Walking a nanobody across the N-terminal domain of a tRNA-modifying enzyme

The target is the MTTase N-terminal domain of tRNA-2-methylthio-N(6)-dimethylallyladenosine synthase from Chlorobium chlorochromatii, an enzyme that adds a methylthio group to a modified adenosine in tRNA. The binder is a nanobody. Every complex here was modelled by computer and every binding effect was predicted from those models; nothing was measured.

Target sequence: DAFYIHTFGCQMNQADSGIMTAILQNEGYVAASNEADAGIVLLNTCAVREHATERVGHLLQHLHGRKKRSKGRLLVGVTGCIPQYEREVLFKNYPVVDFLAGPDTYRSLPLLIKQVQQ
Starting nanobody: QVQLVESGGGVVQTGDSLMLSCTVSGHTSSIIFVGWFRQTPRKQREFVAAIKWKKGNTIYGNSVKGRFTVSRDNAKNMVYLRMNSLKPEDTAVYFCAVQTRFYGLMEDPDAYLYWGQGTQVTVSS

The site combines several surfaces. One helix offers Gln84, Arg87, Glu88 and Phe91, a mix of charge and aromatic surface. A strand brings Phe99 and Leu100, and a second helix adds Leu111, Leu112, Gln115 and Val116. The nanobody reaches them mostly through its long CDR3, with Lys52 of CDR2 helping near the target's C-terminal end. Each design below changed the best nanobody so far, called the parent.

Design 1. The mutation was L113F, late in CDR3, where the parent's Leu113 only grazed target Glu88. L113F in the binder was predicted to produce looser binding than the parent. Phe113 packed against Gln84, and the binder's Arg101 gained a salt bridge with Glu88, but Phe102 lost its packing on Gln115. These contacts don't clearly explain the decline. The starting nanobody remained the parent.

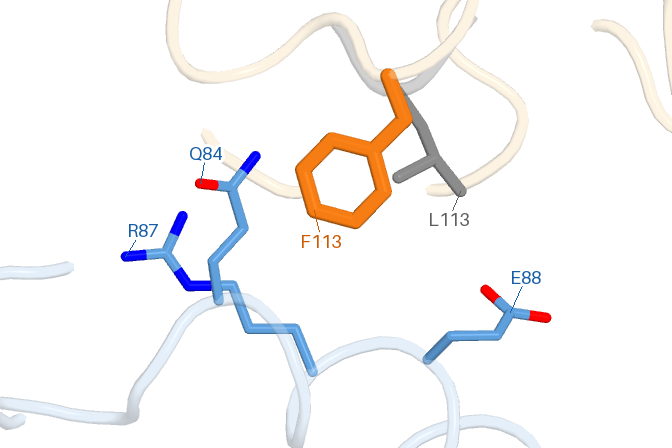
Close-up of L113F beside target residues Gln84, Arg87 and Glu88, with the old side chain gray, the new one orange and the target blue. These views use one predicted model apiece and draw its polar contacts as dashes; only those that persist from model to model count as bonds in the text.

Design 2. G104D changed a CDR3 glycine that sat lightly against target Leu100, Leu112 and Gln115. The mutation was predicted to make binding much weaker. The model found no dependable position for Asp104. A likely reason is that a charged side chain is hard to fit where glycine had none, close to two leucines. The parent was unchanged.

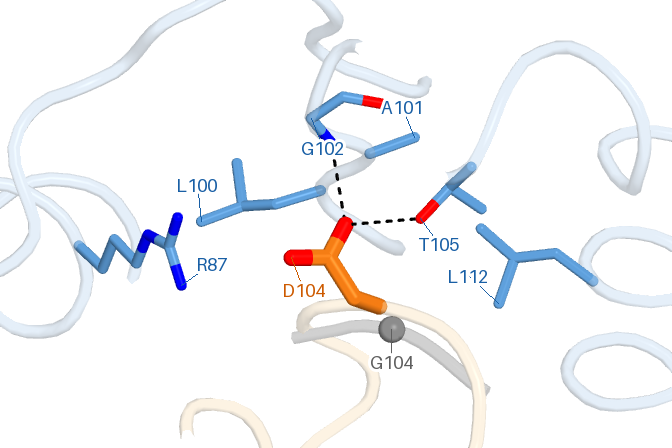
Close-up of G104D near target residues Leu100, Thr105 and Leu112.

Design 3. Y103F removed only a hydroxyl group. In the parent, Tyr103 packed on the target's Arg87 and Phe91 and hydrogen-bonded to Glu88. Predicted binding deteriorated sharply. Phe103 still packed on Arg87 and now met Leu100, but it left Phe91 and could not make the hydrogen bond, which probably accounts for part of the loss. Phe102 also came away from Gln115. Tyr103 stayed.

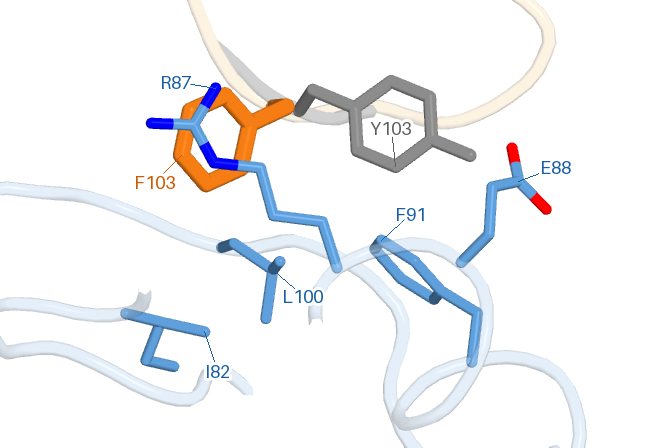
Close-up of Y103F near target residues Arg87, Glu88, Phe91 and Leu100.

Design 4. Three neighboring CDR3 mutations came together: R101W, Y103V and G104I. Arg101 had packed on target Phe91, Tyr103 had held Arg87, Phe91 and Glu88, and Gly104 had lain lightly against Leu100, Leu112 and Gln115. The prediction was a steep decline from the parent. None of the three new residues settled into a reliable position. Valine cannot replace tyrosine's ring or hydroxyl, but the blame cannot be divided among the three. The parent stood.

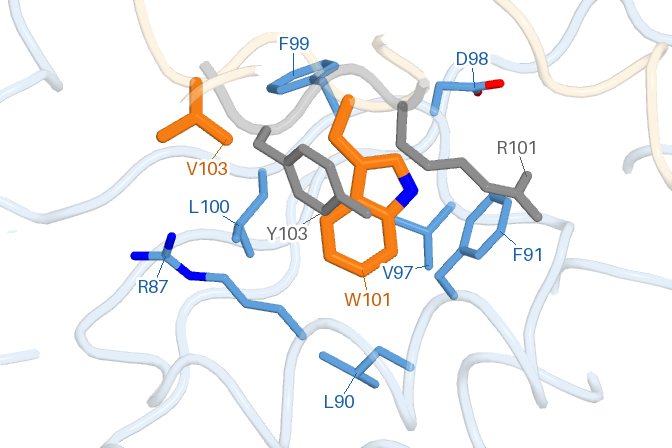
Close-up of R101W and Y103V near target residues Arg87, Phe91, Phe99 and Leu100.

Design 5. Y103K returned to the same tyrosine, with its packing on Arg87 and Phe91 and its hydrogen bond to Glu88. It was predicted to produce far looser binding than the parent. Lys103 had no well-defined placement. Lysine could in principle pair with Glu88, but it lacks an aromatic ring and brings positive charge close to Arg87, which may be why it failed here. Tyr103 was kept again.

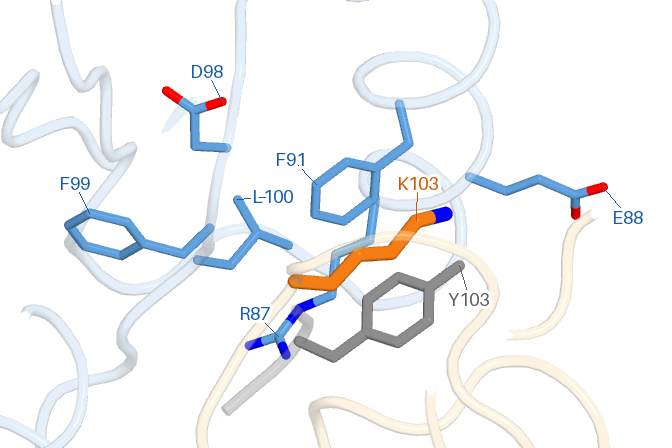
Close-up of Y103K near target residues Arg87, Glu88 and Phe91.

Design 6. L105S altered the CDR3 leucine that packed on target Ser108, Leu111 and Leu112. Binding was predicted to become much weaker. Ser105 took no consistent position in the model. Serine is small and polar, so it probably could not replace the greasy contact leucine made with the two target leucines. The parent did not change.

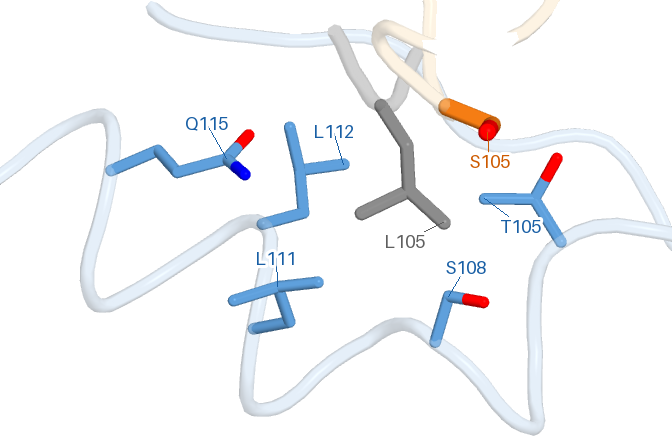
Close-up of L105S near target residues Ser108, Leu111 and Leu112.

Design 7. R101Y replaced the arginine that packed on target Phe91. Predicted binding of the target improved. Tyr101 packed on Arg87 and Glu88 as well as Phe91, and Lys52 gained a hydrogen bond to the backbone of Val116. Tyr103 shifted, exchanging its bond to Glu88 for one to Arg87 and losing Phe91. The broader contact of the new aromatic ring may explain the gain. R101Y was carried forward into a new parent.

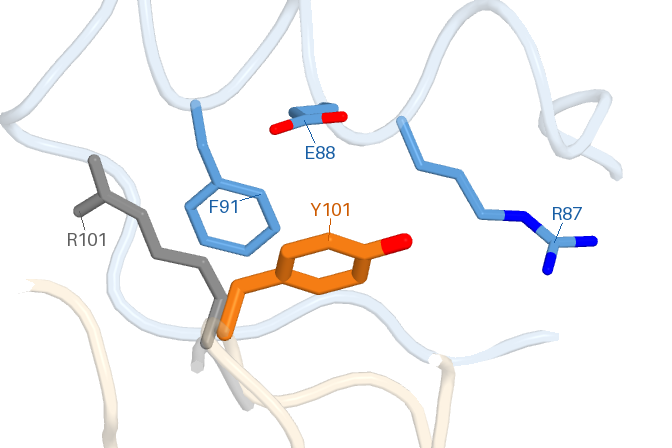
Close-up of R101Y near target residues Arg87, Glu88 and Phe91.

Design 8. This design combined I59Y in CDR2 with Y101D and L113Y in CDR3. Ile59 had brushed Gln115, Tyr101 had packed on Arg87, Glu88 and Phe91, and Leu113 had skimmed Gln84. The predicted effect was a large decline from the parent. Tyr113 gained packing on Gln84 and Glu88, Tyr59 made only slight contact with Gln118, and Asp101 touched Phe91 and Leu100. Lys52 lost its bond to Val116. Placing Asp101's negative charge near Glu88 may have hurt, though the three changes were not separated. The R101Y parent remained.

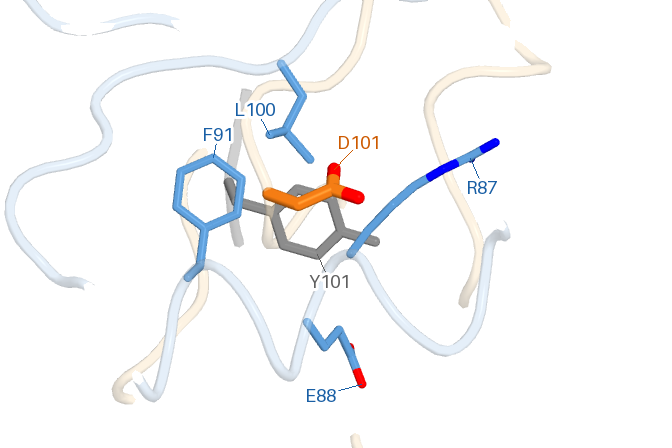
Close-up of Y101D near target residues Arg87, Glu88, Phe91 and Leu100.

Design 9. E107Q swapped a charged CDR3 side chain for a neutral one of nearly the same size. Glu107 had hydrogen-bonded to target Gln115. The mutation was predicted to produce far looser binding than the parent. Gln107 made only light contact with Leu111 and Gln115, Phe102 lost Gln115, and Lys52 lost its bond to Val116. Those losses fit the direction of the result, but not obviously its size. Glu107 stayed for now.

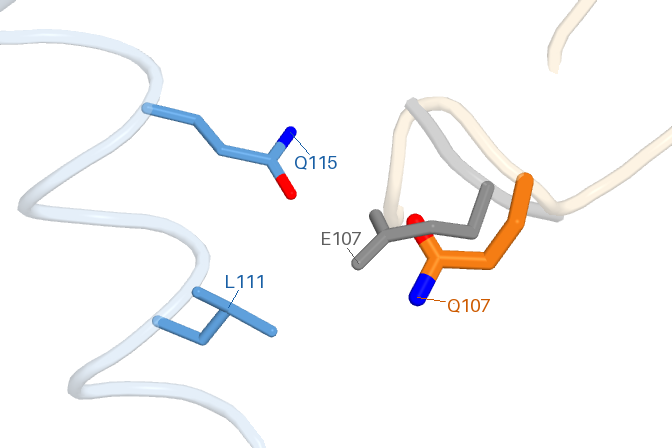
Close-up of E107Q near target residues Leu111 and Gln115.

Design 10. F102Y, G104S and L113F were made together. Phe102 had packed on target Phe99, Gln115 and Val116, Gly104 had shared a backbone hydrogen bond with Leu100, and Leu113 had grazed Gln84. Predicted binding became much weaker. Tyr102 lost Gln115, Ser104 packed on Thr105 without the backbone bond, and Phe113 packed on Gln84. Thr100 gained a bond to Glu88, while Lys52 lost contacts near the C-terminal end. The lost contacts probably outweighed the new ones, but no single mutation can be blamed. The parent held.

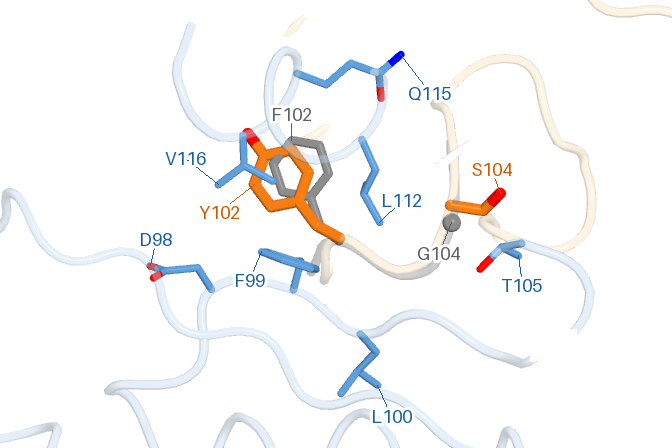
Close-up of F102Y and G104S near target residues Phe99, Leu100, Thr105 and Gln115.

Design 11. F102W enlarged the aromatic residue that packed on target Phe99, Gln115 and Val116. Binding of the target was predicted to improve. Trp102 kept those contacts and the backbone hydrogen bond with Leu100, and it added Leu112. Leu113 now packed on Gln84, while Lys52 lost its packing on Gln118 and Tyr103 its bond to Arg87. Tryptophan's larger ring surface is the likely advantage. F102W joined R101Y in the new parent.

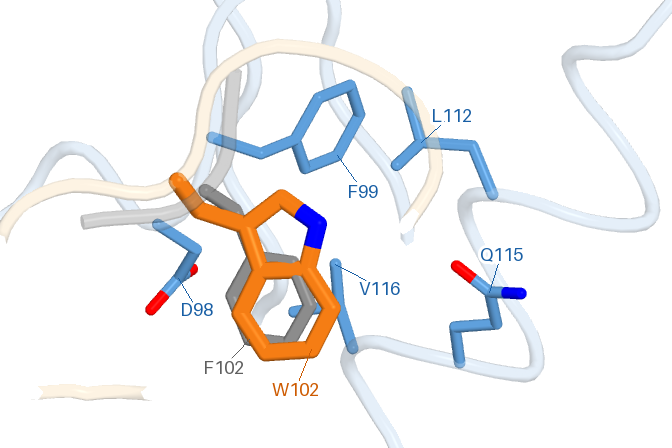
Close-up of F102W near target residues Phe99, Leu112, Gln115 and Val116.

Design 12. K52L, Y101F and L105V were combined. Lys52 had hydrogen-bonded to the backbone of target Gln115, Val116 and Gln118, Tyr101 had packed on Arg87, Glu88 and Phe91, and Leu105 on Ser108, Leu111 and Leu112. The prediction was a decline from the parent. Phe101 kept its three contacts, Val105 lost Ser108, and Leu52 packed on Gln118 but could not form the lysine's bonds. Asn57 gained a bond to Gln118. Losing Lys52's bonds may matter most, but this design cannot prove it. The parent stayed.

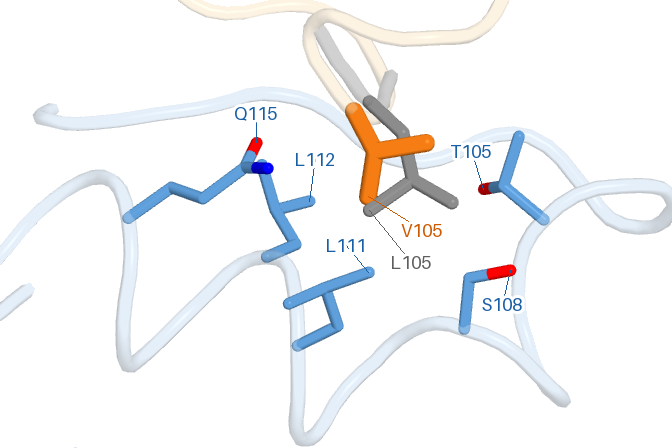
Close-up of L105V near target residues Ser108, Leu111 and Leu112.

Design 13. The mutations were Q99G, Y101R and E107Q. Gln99 had no steady target contact, Tyr101 packed on Arg87, Glu88 and Phe91, and Glu107 bonded to Gln115. Together they were predicted to produce tighter binding than the parent. Arg101 formed a salt bridge with Glu88 and packed on Phe91, Tyr103 regained Glu88 and Phe91, and Gln107 kept the bond to Gln115. Trp102 lost Leu112, and Gly104 its backbone bond. Pairing opposite charges at Glu88 may have helped, but the credit is shared. All three mutations, with F102W, formed the new parent.

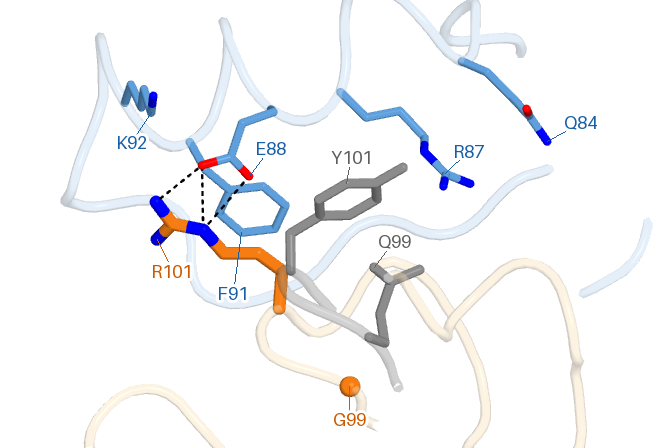
Close-up of Y101R and Q99G near target residues Arg87, Glu88 and Phe91.

Design 14. D110N neutralized a CDR3 aspartate whose backbone hydrogen-bonded to target Arg87. The mutation was predicted to make binding no different. Asn110 kept the same backbone bond, which suggests that the aspartate's charge contributed little. The parent was retained.

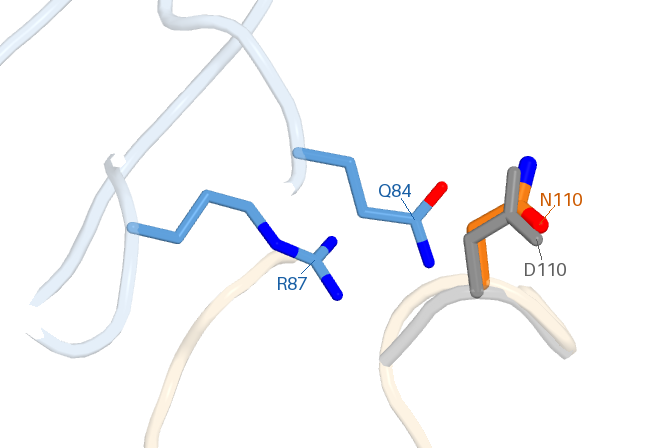
Close-up of D110N near target residues Gln84 and Arg87.

Design 15. D110S tried a smaller side chain at the position whose backbone bonded to Arg87. Predicted binding remained comparable to the parent's. Ser110 made only slight contact with Arg87, so this interaction probably carries little of the predicted affinity. Asp110 was kept.

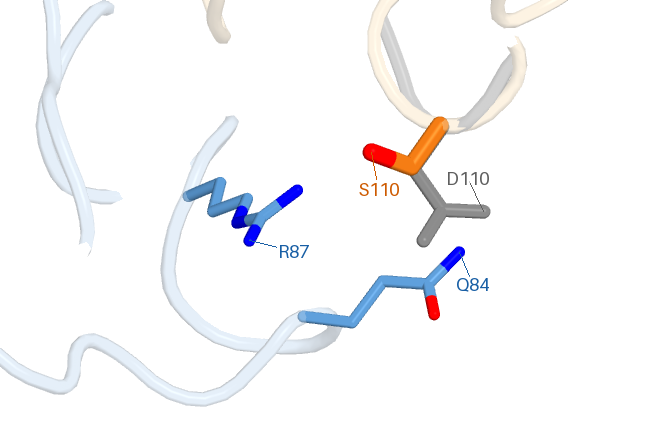
Close-up of D110S near target residues Gln84 and Arg87.

Design 16. Q107E restored the starting glutamate in place of the glutamine bonded to target Gln115. The prediction showed no real departure from the parent. Glu107 made the same hydrogen bond, and either side chain can plausibly do so. Gln107 stayed.

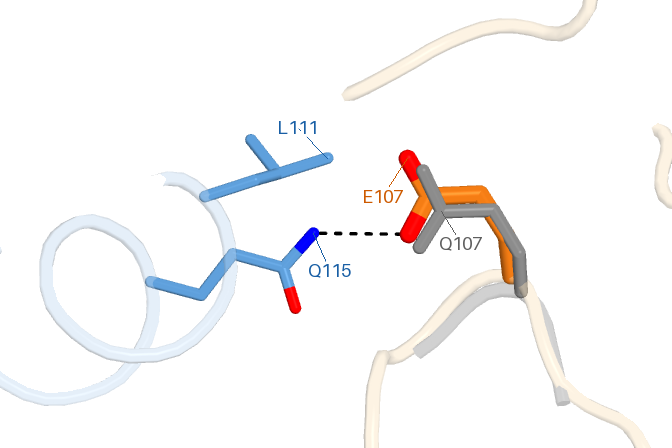
Close-up of Q107E near target residues Leu111 and Gln115.

Design 17. L105G stripped the side chain from the leucine that packed on target Thr105, Ser108, Leu111 and Leu112. It was predicted to produce looser binding than the parent. Gly105 only skimmed Leu112 and Gln115. Tyr103 gained Leu100, and Gly104 regained its backbone bond there, but these probably did not make up for the missing greasy side chain. The parent stood.

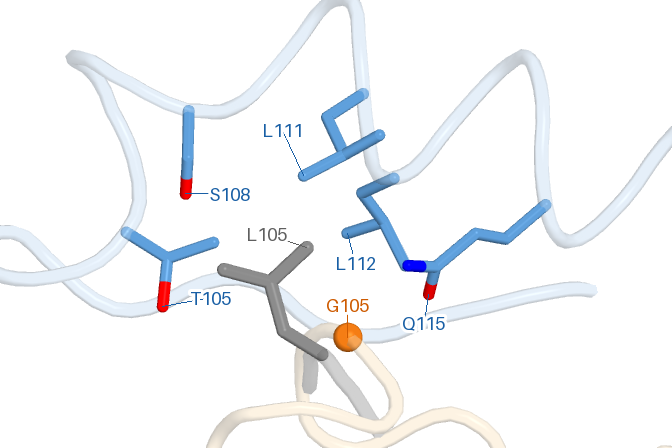
Close-up of L105G near target residues Thr105, Ser108, Leu111 and Leu112.

The parent from design 13 therefore finished as the best, with far stronger predicted binding than the starting nanobody. It differs from the start by Q99G, F102W and E107Q; position 101 is arginine again.

Final nanobody: QVQLVESGGGVVQTGDSLMLSCTVSGHTSSIIFVGWFRQTPRKQREFVAAIKWKKGNTIYGNSVKGRFTVSRDNAKNMVYLRMNSLKPEDTAVYFCAVGTRWYGLMQDPDAYLYWGQGTQVTVSS

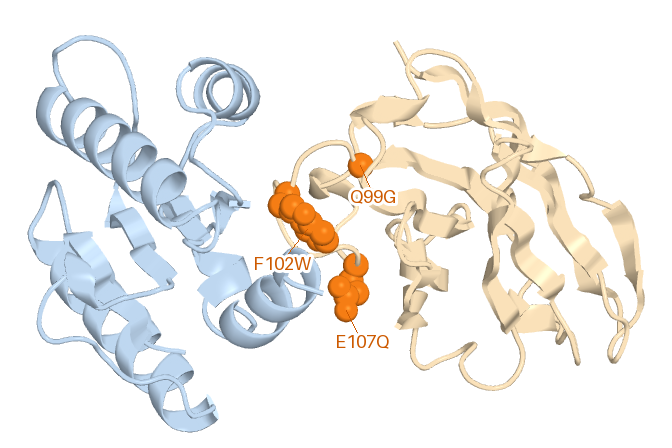
The whole final complex, target pale blue and binder pale orange, with the side chains that differ from the start shown as orange spheres.

What does this target want from a binder? The predictions favor a CDR3 that fills its greasy surfaces and also answers its charges. Position 103 calls for tyrosine, which can pack on Arg87 and Phe91 and bond to Glu88; phenylalanine and lysine each fell far short. Position 102 favors a broad aromatic side chain against Phe99, Gln115 and Val116, with tryptophan ahead of phenylalanine. Position 105 needs leucine's greasy bulk against Leu111 and Leu112, since serine and glycine both lost ground.

Position 101 depends on its surroundings. Tyrosine beat arginine beside Phe102, while arginine appeared in the best design beside Trp102, along with two other changes. Aspartate there is a doubtful choice so close to Glu88, though it was tried only in combination. Position 107 also depends on context: glutamine alone did badly in an earlier parent, yet matched glutamate in the final one.

Glycine looks best kept at 104, because aspartate was poor alone and the designs carrying isoleucine or serine also failed. Leucine is the safer choice at 113, where added aromatic bulk never helped. Lys52 is worth keeping for its bonds to the target's backbone, though its replacement was never tested alone. Position 110 is tolerant, so it is a reasonable place to vary the sequence for other purposes.